The surface this binder covers, on a bacterial HPt domain-containing protein, is built mostly from helices. It combines a hydrophobic patch of leucines and aromatic rings with a series of aspartates and glutamates. The binder is a 71-residue miniprotein that meets it with two helices joined by a long loop.

Target sequence: MRLRPKEEIKLLSFLNLKNPEQEYLMTKKQPSDSLPLFDLESARERTGGDEDFLKELLSLYEEEFKAKLPELKTAWQARNFKEIKELSHSLKGASANLSLLSLQKICWELEQAGQQKDEKKIEVLLPQLEKEFAKVWHYLQQEKFL

Starting binder: SARRVAREMREALRAFFRAMMSSYDADDDDPGPNGDDDDKFRPAFRPALRLYRELRREERRERRRESRRDQ

Backbone model:
């Protein structure tokens, strides 16, 4: 009895007490104007509550992101908007499945910019995507979720 | 060995993860600019979770066998 609810409560309390950025993310939830950067509870539910499984999937996301970011940059240099759209769509899906909400939003914007061939947005969004990944992954490491 | 089983587990999960990325349907799961997703458990993760748990159990059995051999 103690292990199920107390382990879940202990993890949530640890996240709240140790990380002001997580508290900021949870308090910034609004329907249309702002987006939580990461929803840990949703990520747990999507992966069946198995924390080790979730950690493996997050590690695989990092591997795929690091592989696809250079491909996005190369596609941008070649003005291959179809490839930008397809790569962004793939990363959007991976982000959504793991509740990486801020990354999901940027990937969605990049997908739309590729569809619309909006070069000004792509030029801004690619550095933003890279910086956001670093921010999110630093947060996950600090929370010992990696 | 337990190390071999752990490596097999990660390779299987990687293959599954890449397949999910390739087959992601934006119309079904595209949350738009809000990024809010109300789905709880992703049924597409069920086969991967089942495989992961099976290989994790095998890894634990291999660790026990290795421990007994050291006696």
């Amino acid at each position: 009895m103690r292990l199920r609810p107390k382990e879940e409560i202990k993890l949530l309390s640890f996240l709240n007490l140790k990380n002001p950025e997580q508290e900021y993310l949870m308090t910034k939830k609004q329907p249309s104007d702002s987006l939580p950067l990461f929803d840990l509870e949703s990520a747990r539910e999507r992966t069946g509550g198995d924390e080790d499984f979730l950690k493996e999937l997050l590690s695989l996301y990092e591997e795929e992101f690091k592989a696809k970011l250079p491909e996005l940059k190369t596609a941008w240099q070649a003005r291959n908007f179809k490839e930008i759209k397809e790569l962004s769509h793939s990363l959007k899906g991976a982000s959504a499945n793991l509740s990486l909400l801020s990354l999901q939003k940027i990937c969605w914007e990049l997908e739309q910019a590729g569809q619309q061939k909006d070069e000004k947005k792509i030029e801004v969004l690619l550095p933003q995507l890279e910086k956001e990944f670093a921010k999110v992954w630093h947060y996950l490491q600090q929370e010992k979720f990696l | 060995s337990a190390r071999r089983v752990a490596r097999e587990m990660r390779e299987a999960l990687r293959a599954f993860f890449r397949a999910m990325m390739s087959s992601y349907d934006a119309d079904d799961d595209d949350p738009g600019p809000n990024g809010d997703d109300d789905d709880k458990f992703r049924p597409a993760f069920r086969p991967a979770l089942r495989l992961y748990r099976e290989l994790r159990r095998e890894e634990r059995r291999e660790r026990r066998r290795e421990s007994r051999r050291d006696q």

All structures and binding effects described here are predicted by computation, and none has been measured.

At the start, the binder's first helix lies across target Glu56, Leu60, Glu64 and Ala94. Its loop passes target Arg46, and its second helix covers target Thr47, Asp50, Asp52 and Phe53. Each candidate is made from the running best, initially the starting binder, and its changes are carried forward only if predicted binding improves. Changes always name binder residues.

Is predicted binding preserved in the Pro31Gln + Lys40His + Tyr52Leu candidate? In the binder's loop, Pro31 has no lasting contact, while Lys40 forms a salt bridge with target Glu45 and a backbone hydrogen bond with target Arg46. Tyr52, on its second helix, rests against target Asp52 and Phe53.

Result: No, predicted binding is greatly reduced. No reliable bound arrangement emerges. Losing the tyrosine ring is a plausible cause, but the three changes cannot be separated.

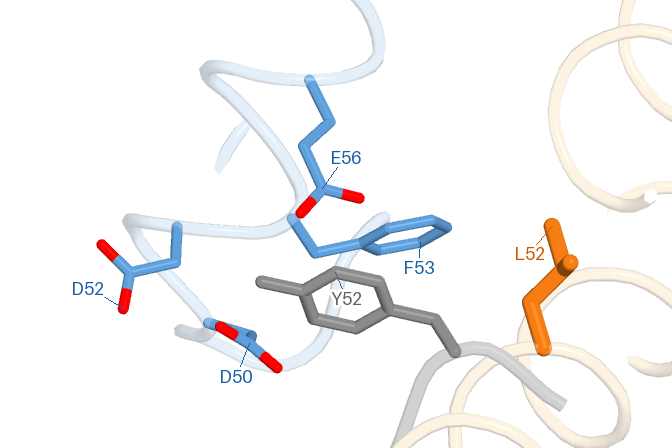
Tyr52Leu near target Asp50, Asp52, Phe53 and Glu56, with the old side chain gray, the new one orange and target residues blue. Dashes in these pictures mark polar contacts in a single prediction; the discussion ignores those that don't recur across predictions.

True or false: Phe17Trp + Asn34Phe + Lys40Asp would boost predicted affinity. Phe17, on the binder's first helix, sits among target Leu60, Tyr61, Glu64, Ala94 and Leu98. In its loop, Asn34 has no regular partner and Lys40 pairs with target Glu45.

Result: False; predicted affinity stays level. The tryptophan keeps the hydrophobic contacts, adds target Leu57 and hydrogen-bonds to target Glu64. The new phenylalanine reaches a patch around target Leu101, but binder positions 18 and 40 lose their salt bridges. Gains and losses may cancel.

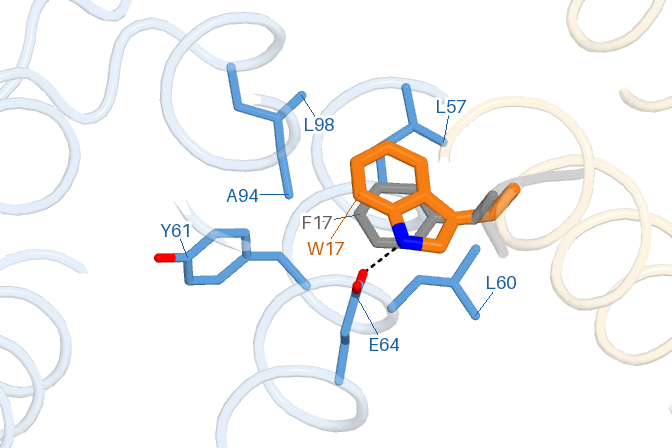
Phe17Trp among target Leu57, Leu60, Tyr61, Glu64, Ala94 and Leu98.

Rank Arg14Tyr + Lys40Tyr + Tyr52Trp against the running best: which is predicted to bind more strongly? Binder Arg14, on the first helix, touches target Leu60 and pairs with Glu63. Binder Lys40 pairs with target Glu45, and binder Tyr52 covers target Asp52 and Phe53.

Result: The running best, by a wide computed margin. The binder shifts, and although the tryptophan keeps the old ring's partners, the salt bridges to target Glu63 and Glu45 disappear. Removing positive charge beside an acidic surface may contribute, as may the bulkier ring.

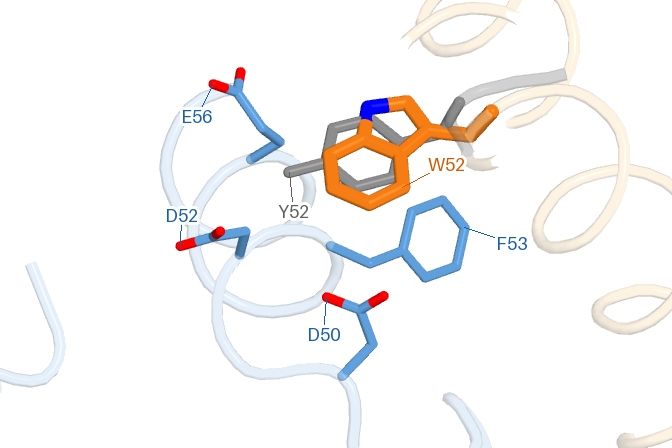
Tyr52Trp beside target Asp50, Asp52, Phe53 and Glu56.

Does modelled binding hold up with Arg10Pro + Met21Arg + Leu49Val? On the binder's first helix, Arg10 engages target Glu56, Ser59 and Leu60, and Met21 touches target Glu64, Ser90 and Ala94. On its second, Leu49 meets target Asp50 and Phe53.

Result: No, it is predicted to fall sharply. In a shifted pose, the new arginine pairs with target Glu64 and the valine keeps the leucine's partners, but the proline holds nothing. Proline removes a salt bridge here and tends to disrupt helices, making it a reasonable suspect.

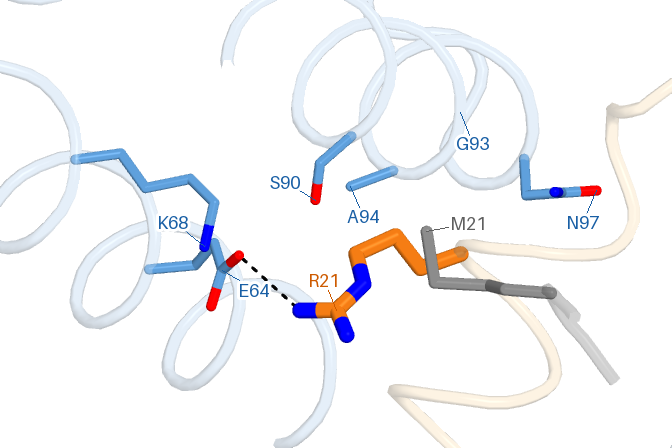
Met21Arg near target Glu64, Lys68, Ser90 and Ala94.

True or false: Arg10Leu + Ala26Gly + Asp38Ser would raise computed affinity. Binder Arg10 forms a salt bridge with target Glu56. In the binder's loop, Ala26 grazes target His89 and Lys92, and Asp38 has no stable contact.

Result: False; computed affinity drops steeply. The binder cannot be placed with confidence. Leucine cannot replace arginine's polar interactions, which may matter, though the loop changes could also contribute.

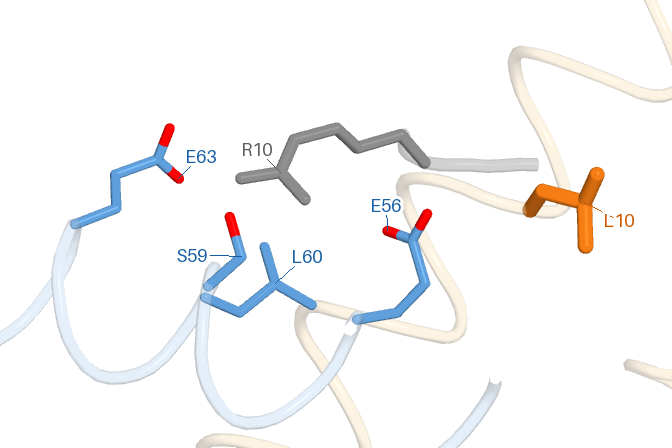
Arg10Leu near target Glu56, Ser59, Leu60 and Glu63.

Rank Ala26Tyr against the running best: which has the stronger predicted binding? This loop alanine only brushes target His89 and Lys92.

Result: Neither; they look equivalent in the prediction. The tyrosine finds no consistent partner, which probably explains why its extra bulk matters so little.

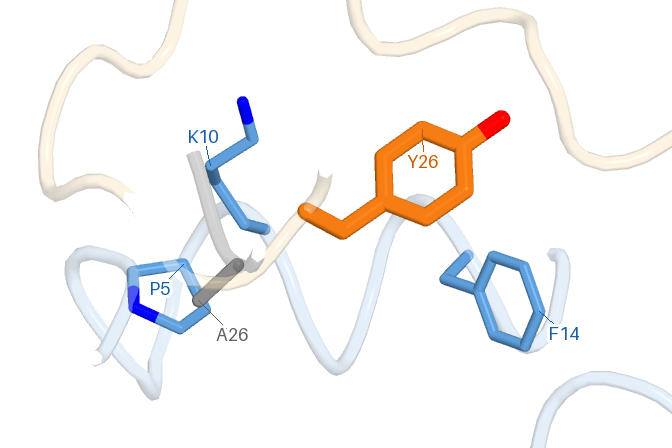
Ala26Tyr shown with target Pro5, Lys10 and Phe14.

Is predicted binding preserved with Ala26Asp + Asp36Val + Tyr52Val? In the binder's loop, Ala26 skims target His89 and Lys92, and Asp36 has no regular contact. Binder Tyr52 lies against target Asp52 and Phe53.

Result: No, predicted binding is reduced. The binder moves and the new aspartate pairs with target Lys92, while binder Val52 touches only target Phe53. The smaller side chain may give up more than the salt bridge supplies.

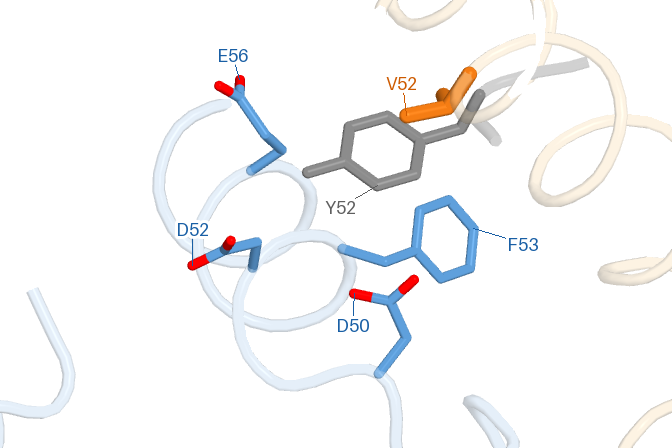
Tyr52Val beside target Asp50, Asp52, Phe53 and Glu56.

True or false: Arg10Tyr + Phe17Trp + Tyr52Glu would boost modelled affinity. The binder's arginine pairs with target Glu56, its phenylalanine nestles by target Leu60 and Tyr61, and its tyrosine covers target Asp52 and Phe53.

Result: False; modelled affinity goes far down. No dependable pose is found. Phe17Trp was tolerated in an earlier combination, so suspicion falls on losing the arginine and on placing a negative charge near target Asp52.

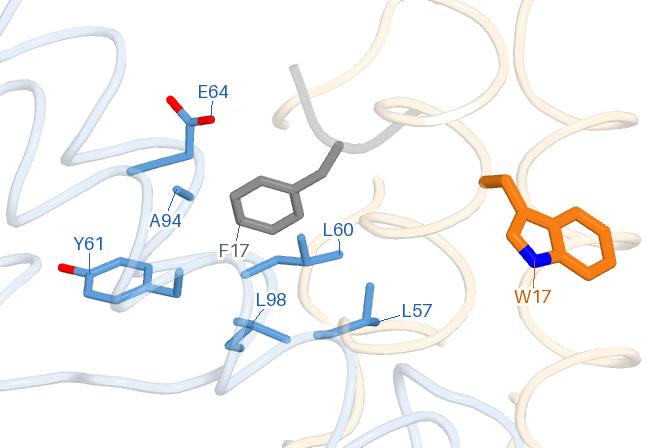
Phe17Trp with target Leu57, Leu60, Tyr61, Glu64, Ala94 and Leu98.

Rank Leu13Ala + Asn34Asp + Lys40Arg against the running best: which is expected to bind more tightly? Leu13, on the binder's first helix, touches target Glu56. Binder Asn34 lacks a partner, and binder Lys40 holds target Glu45 and Arg46.

Result: Neither; their predicted binding is about equal. The alanine still reaches target Glu56, while the arginine makes no lasting contact. The pose shifts and binder Phe16 meets target Phe53 and Leu57, perhaps offsetting lost loop contacts.

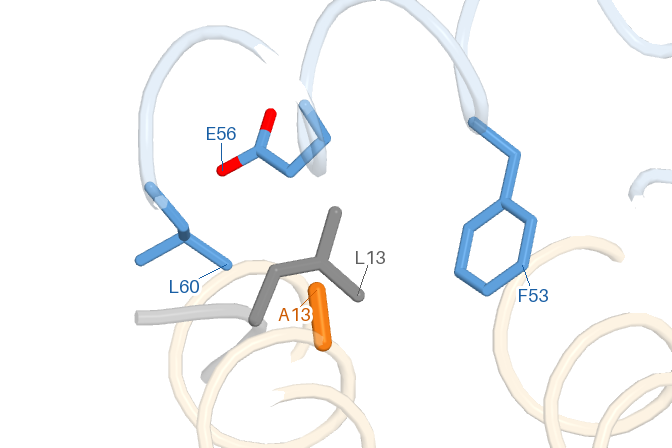
Leu13Ala near target Phe53, Glu56 and Leu60.

Is computed binding maintained with Phe45Ser? This ring, on the binder's second helix, lies against target Thr47, Leu57 and Asn97.

Result: No, computed binding weakens. Serine keeps none of those contacts, the binder shifts, and binder Arg42 loses its backbone hydrogen bond to target Arg46. A small polar side chain probably leaves the ring's space unfilled.

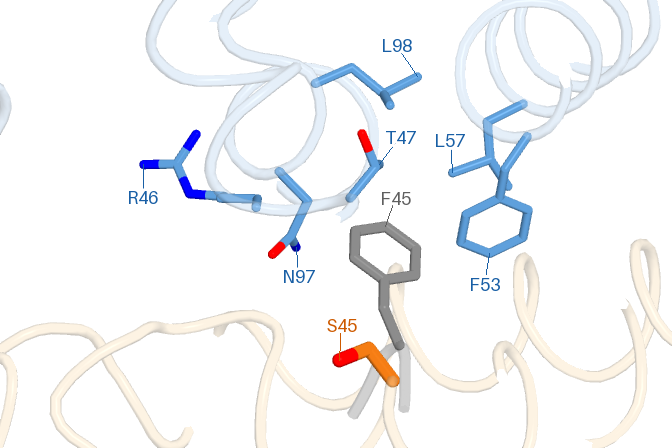
Phe45Ser near target Arg46, Thr47, Leu57 and Asn97.

True or false: Arg18His + Phe41Leu + Arg42Ile would increase predicted affinity. Arg18, on the binder's first helix, pairs with target Glu64. In its loop, Phe41 covers target Arg46, Thr47 and Gly48, while Arg42 hydrogen-bonds to target Asn97 and the backbone of target Arg46.

Result: False; predicted affinity is about unchanged. The histidine hydrogen-bonds to target Glu64, the leucine meets target Ala96, and the isoleucine has no steady partner. These loop contacts may be dispensable, or relief of repulsion near target Arg46 may compensate.

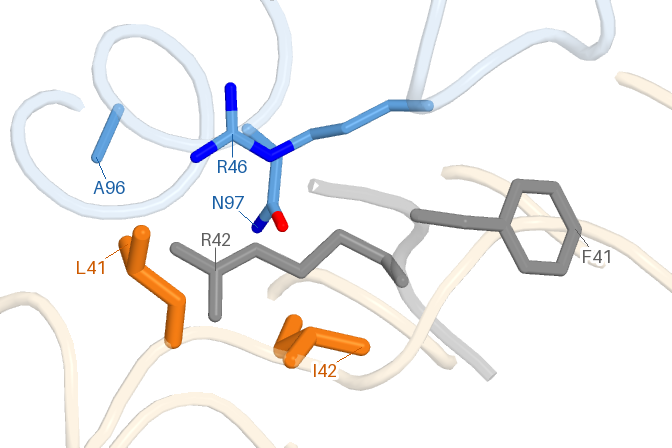
Phe41Leu + Arg42Ile near target Arg46, Ala96 and Asn97.

Rank Asp37Trp against the running best: which binds more strongly in the model? This loop aspartate has no persistent contact with the target.

Result: Neither; the predictions are comparable. The tryptophan reaches target Gln104, but the pose shifts and the loop loses contacts with target Thr47 and Gly48. An added contact apparently need not bring a net gain.

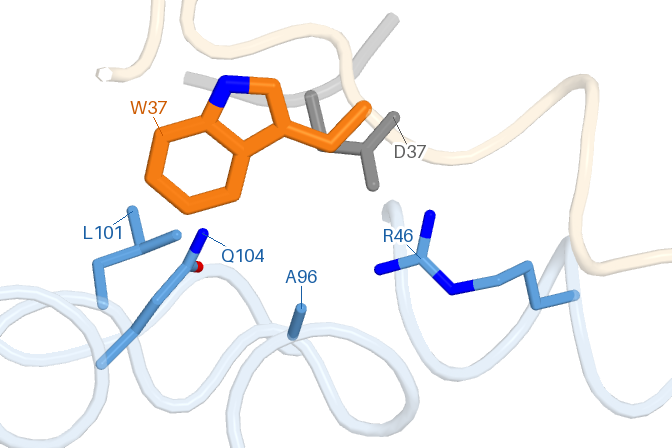
Asp37Trp near target Arg46, Ala96, Leu101 and Gln104.

Is predicted binding preserved in the Tyr52Lys candidate? The binder's tyrosine rests on target Asp52 and Phe53.

Result: No, predicted binding is far weaker. No trustworthy pose remains. Because this change stands alone, it implicates the position directly: even beside acidic residues, a flexible positive side chain seems a poor substitute for the tyrosine's packing.

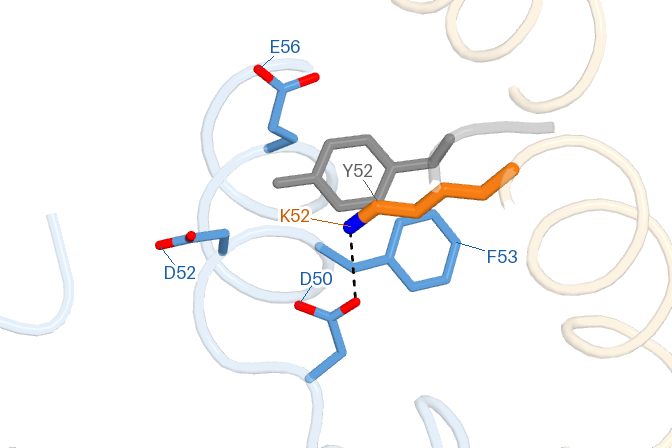
Tyr52Lys beside target Asp50, Asp52, Phe53 and Glu56.

True or false: Leu13Tyr + Arg14Asn + Asp39Trp would boost computed affinity. Binder Leu13 touches target Glu56, binder Arg14 engages target Leu60 and Glu63, and the loop aspartate has no regular partner.

Result: False; computed affinity falls a long way. The binder's placement is too uncertain to read contacts from. Crowding by the tyrosine or loss of the arginine's salt bridge could be responsible.

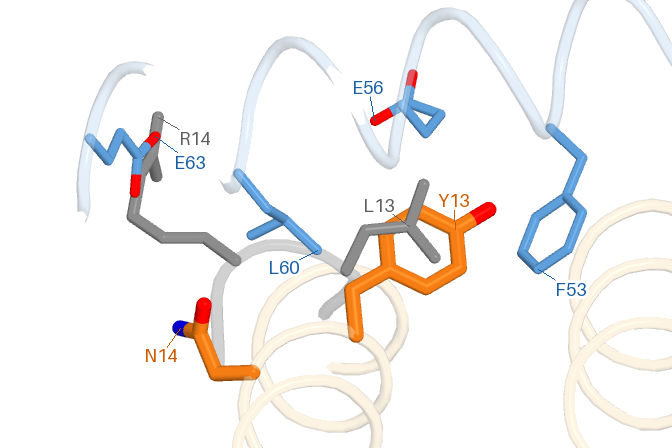
Leu13Tyr + Arg14Asn near target Phe53, Glu56, Leu60 and Glu63.

Rank Phe45Arg against the running best: which is predicted to hold the target more tightly? The binder's phenylalanine contacts target Thr47, Leu57 and Asn97.

Result: The running best is predicted to bind much more strongly. The arginine hydrogen-bonds to target Asn97 but sits against the like charge of target Arg46, and binder Arg42 loses its hydrogen bonds to both. Repulsion on top of lost hydrophobic packing may explain why arginine fares worse than serine.

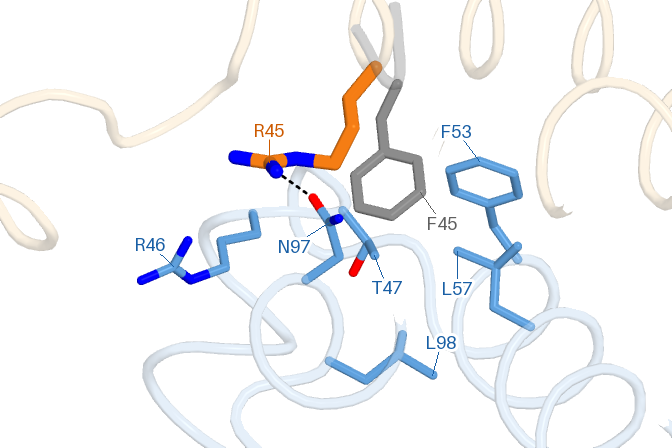
Phe45Arg near target Arg46, Thr47, Leu57 and Asn97.

Is modelled binding preserved with Phe17Leu + Asp28Pro + Phe41Leu? Binder Phe17 touches target Leu60, Tyr61, Glu64, Ala94 and Leu98. In the binder's loop, Asp28 has no stable contact and Phe41 covers target Arg46 through Gly48.

Result: Preserved and improved, according to the prediction, so this candidate becomes the running best. Binder Leu17 keeps target Leu60 and Tyr61, the proline meets target Gln104, Lys105 and Trp108, and binder Leu41 only grazes target Arg46. The binder resettles, bringing its Leu13 onto target Phe53 and its Phe16 onto target Leu57, while its Ala48 eases away from target Phe53. Better helix seating or a stiffer loop could help, but no single change can take the credit.

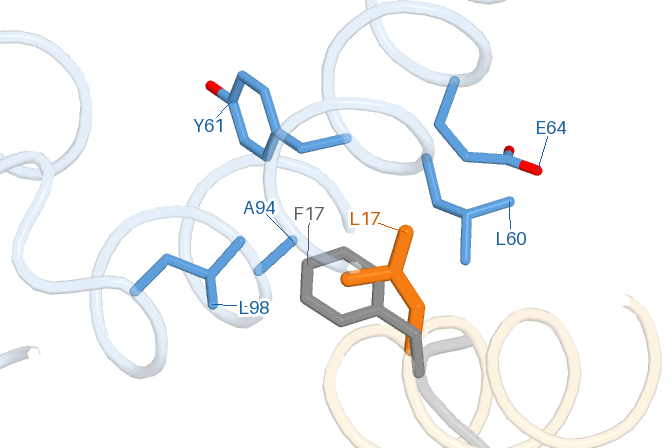
Phe17Leu among target Leu60, Tyr61, Glu64, Ala94 and Leu98.

True or false: Lys40Arg would raise predicted affinity. In the new running best, this loop lysine no longer has a steady target partner.

Result: False; predicted affinity stays level. The pose shifts, but arginine finds no partner either, consistent with a position that now contributes little.

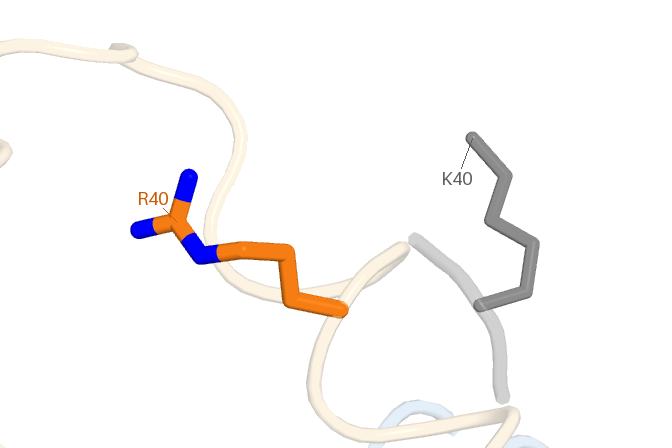
Lys40Arg, with no target residue near enough to be drawn.

Rank Leu13Ala against the running best: which has the stronger computed binding? The binder's leucine now touches target Phe53 and Glu56.

Result: Neither; they are computed to be about equal. The alanine makes only glancing contacts, while binder Arg10 gains packing against target Glu56. The leucine's bulk appears dispensable.

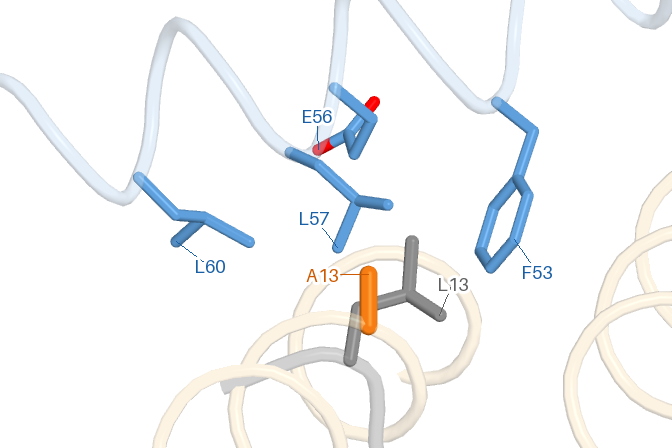
Leu13Ala near target Phe53, Glu56, Leu57 and Leu60.

Is predicted binding preserved in the Ala48Val candidate? This alanine, on the binder's second helix, now scarcely reaches target Phe53.

Result: Yes, and predicted binding improves, making this the running best. Valine packs against target Phe53, probably because its extra methyl groups close a hydrophobic gap. As the pose adjusts, binder Leu17 gains contact with target Glu64 and binder Tyr24 loses its backbone hydrogen bond to target His89.

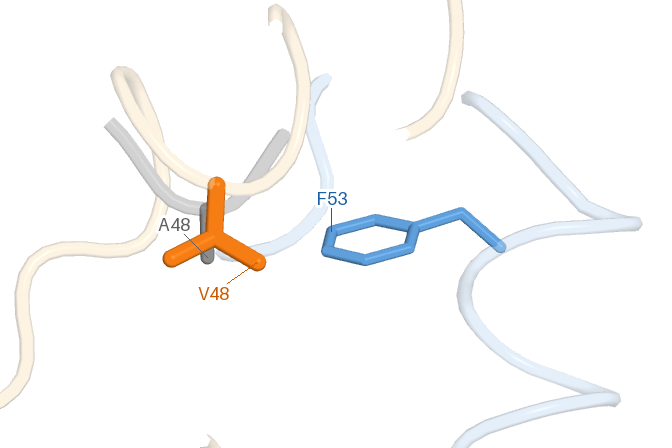
Ala48Val beside target Phe53.

The best design overall carries Phe17Leu + Asp28Pro + Phe41Leu + Ala48Val. It is predicted to bind far better than the starting binder, and its interface is modelled with confidence.

Final binder: SARRVAREMREALRAFLRAMMSSYDADPDDPGPNGDDDDKLRPAFRPVLRLYRELRREERRERRRESRRDQ

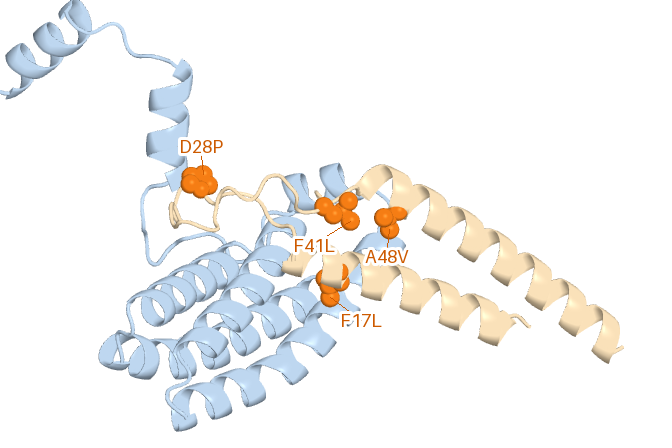
The whole final complex, with the target pale blue, the binder pale orange and the side chains that differ from the start as orange spheres.

Against this target, the predictions favor hydrophobic side chains of well-matched size on both binder helices. The clearest evidence is on the second: Phe45 against target Thr47 and Asn97, Val48 against target Phe53, and Tyr52 over target Asp52 and Phe53, each supported by a change made alone. On the binder's first helix, Phe16, Leu17, Met20 and Met21 cover the patch around target Leu57, Leu60, Tyr61 and Ala94. Binder position 17 accommodates several hydrophobic side chains, and position 13 can be as small as alanine.

The favored designs also place arginines opposite the target's acids. Binder Arg10, Arg14 and Arg18 face target Glu56, Glu63 and Glu64, while binder Arg53 and Arg56, which no candidate alters, face target Asp50 and Asp52. Every candidate replacing binder Arg10 or Arg14 has much weaker predicted binding, although each carries other changes too. The loop is more forgiving, and none of its residues, even Pro28, is among the final interface's steady contacts.

The predictions therefore favor keeping those arginines and the second helix's aromatic rings, and filling the small gap beside target Phe53 with a modest hydrophobic side chain. They argue against small or charged replacements for binder Phe45 and Tyr52, against positive charge at binder position 45 beside target Arg46, and, more tentatively, against proline within the first helix.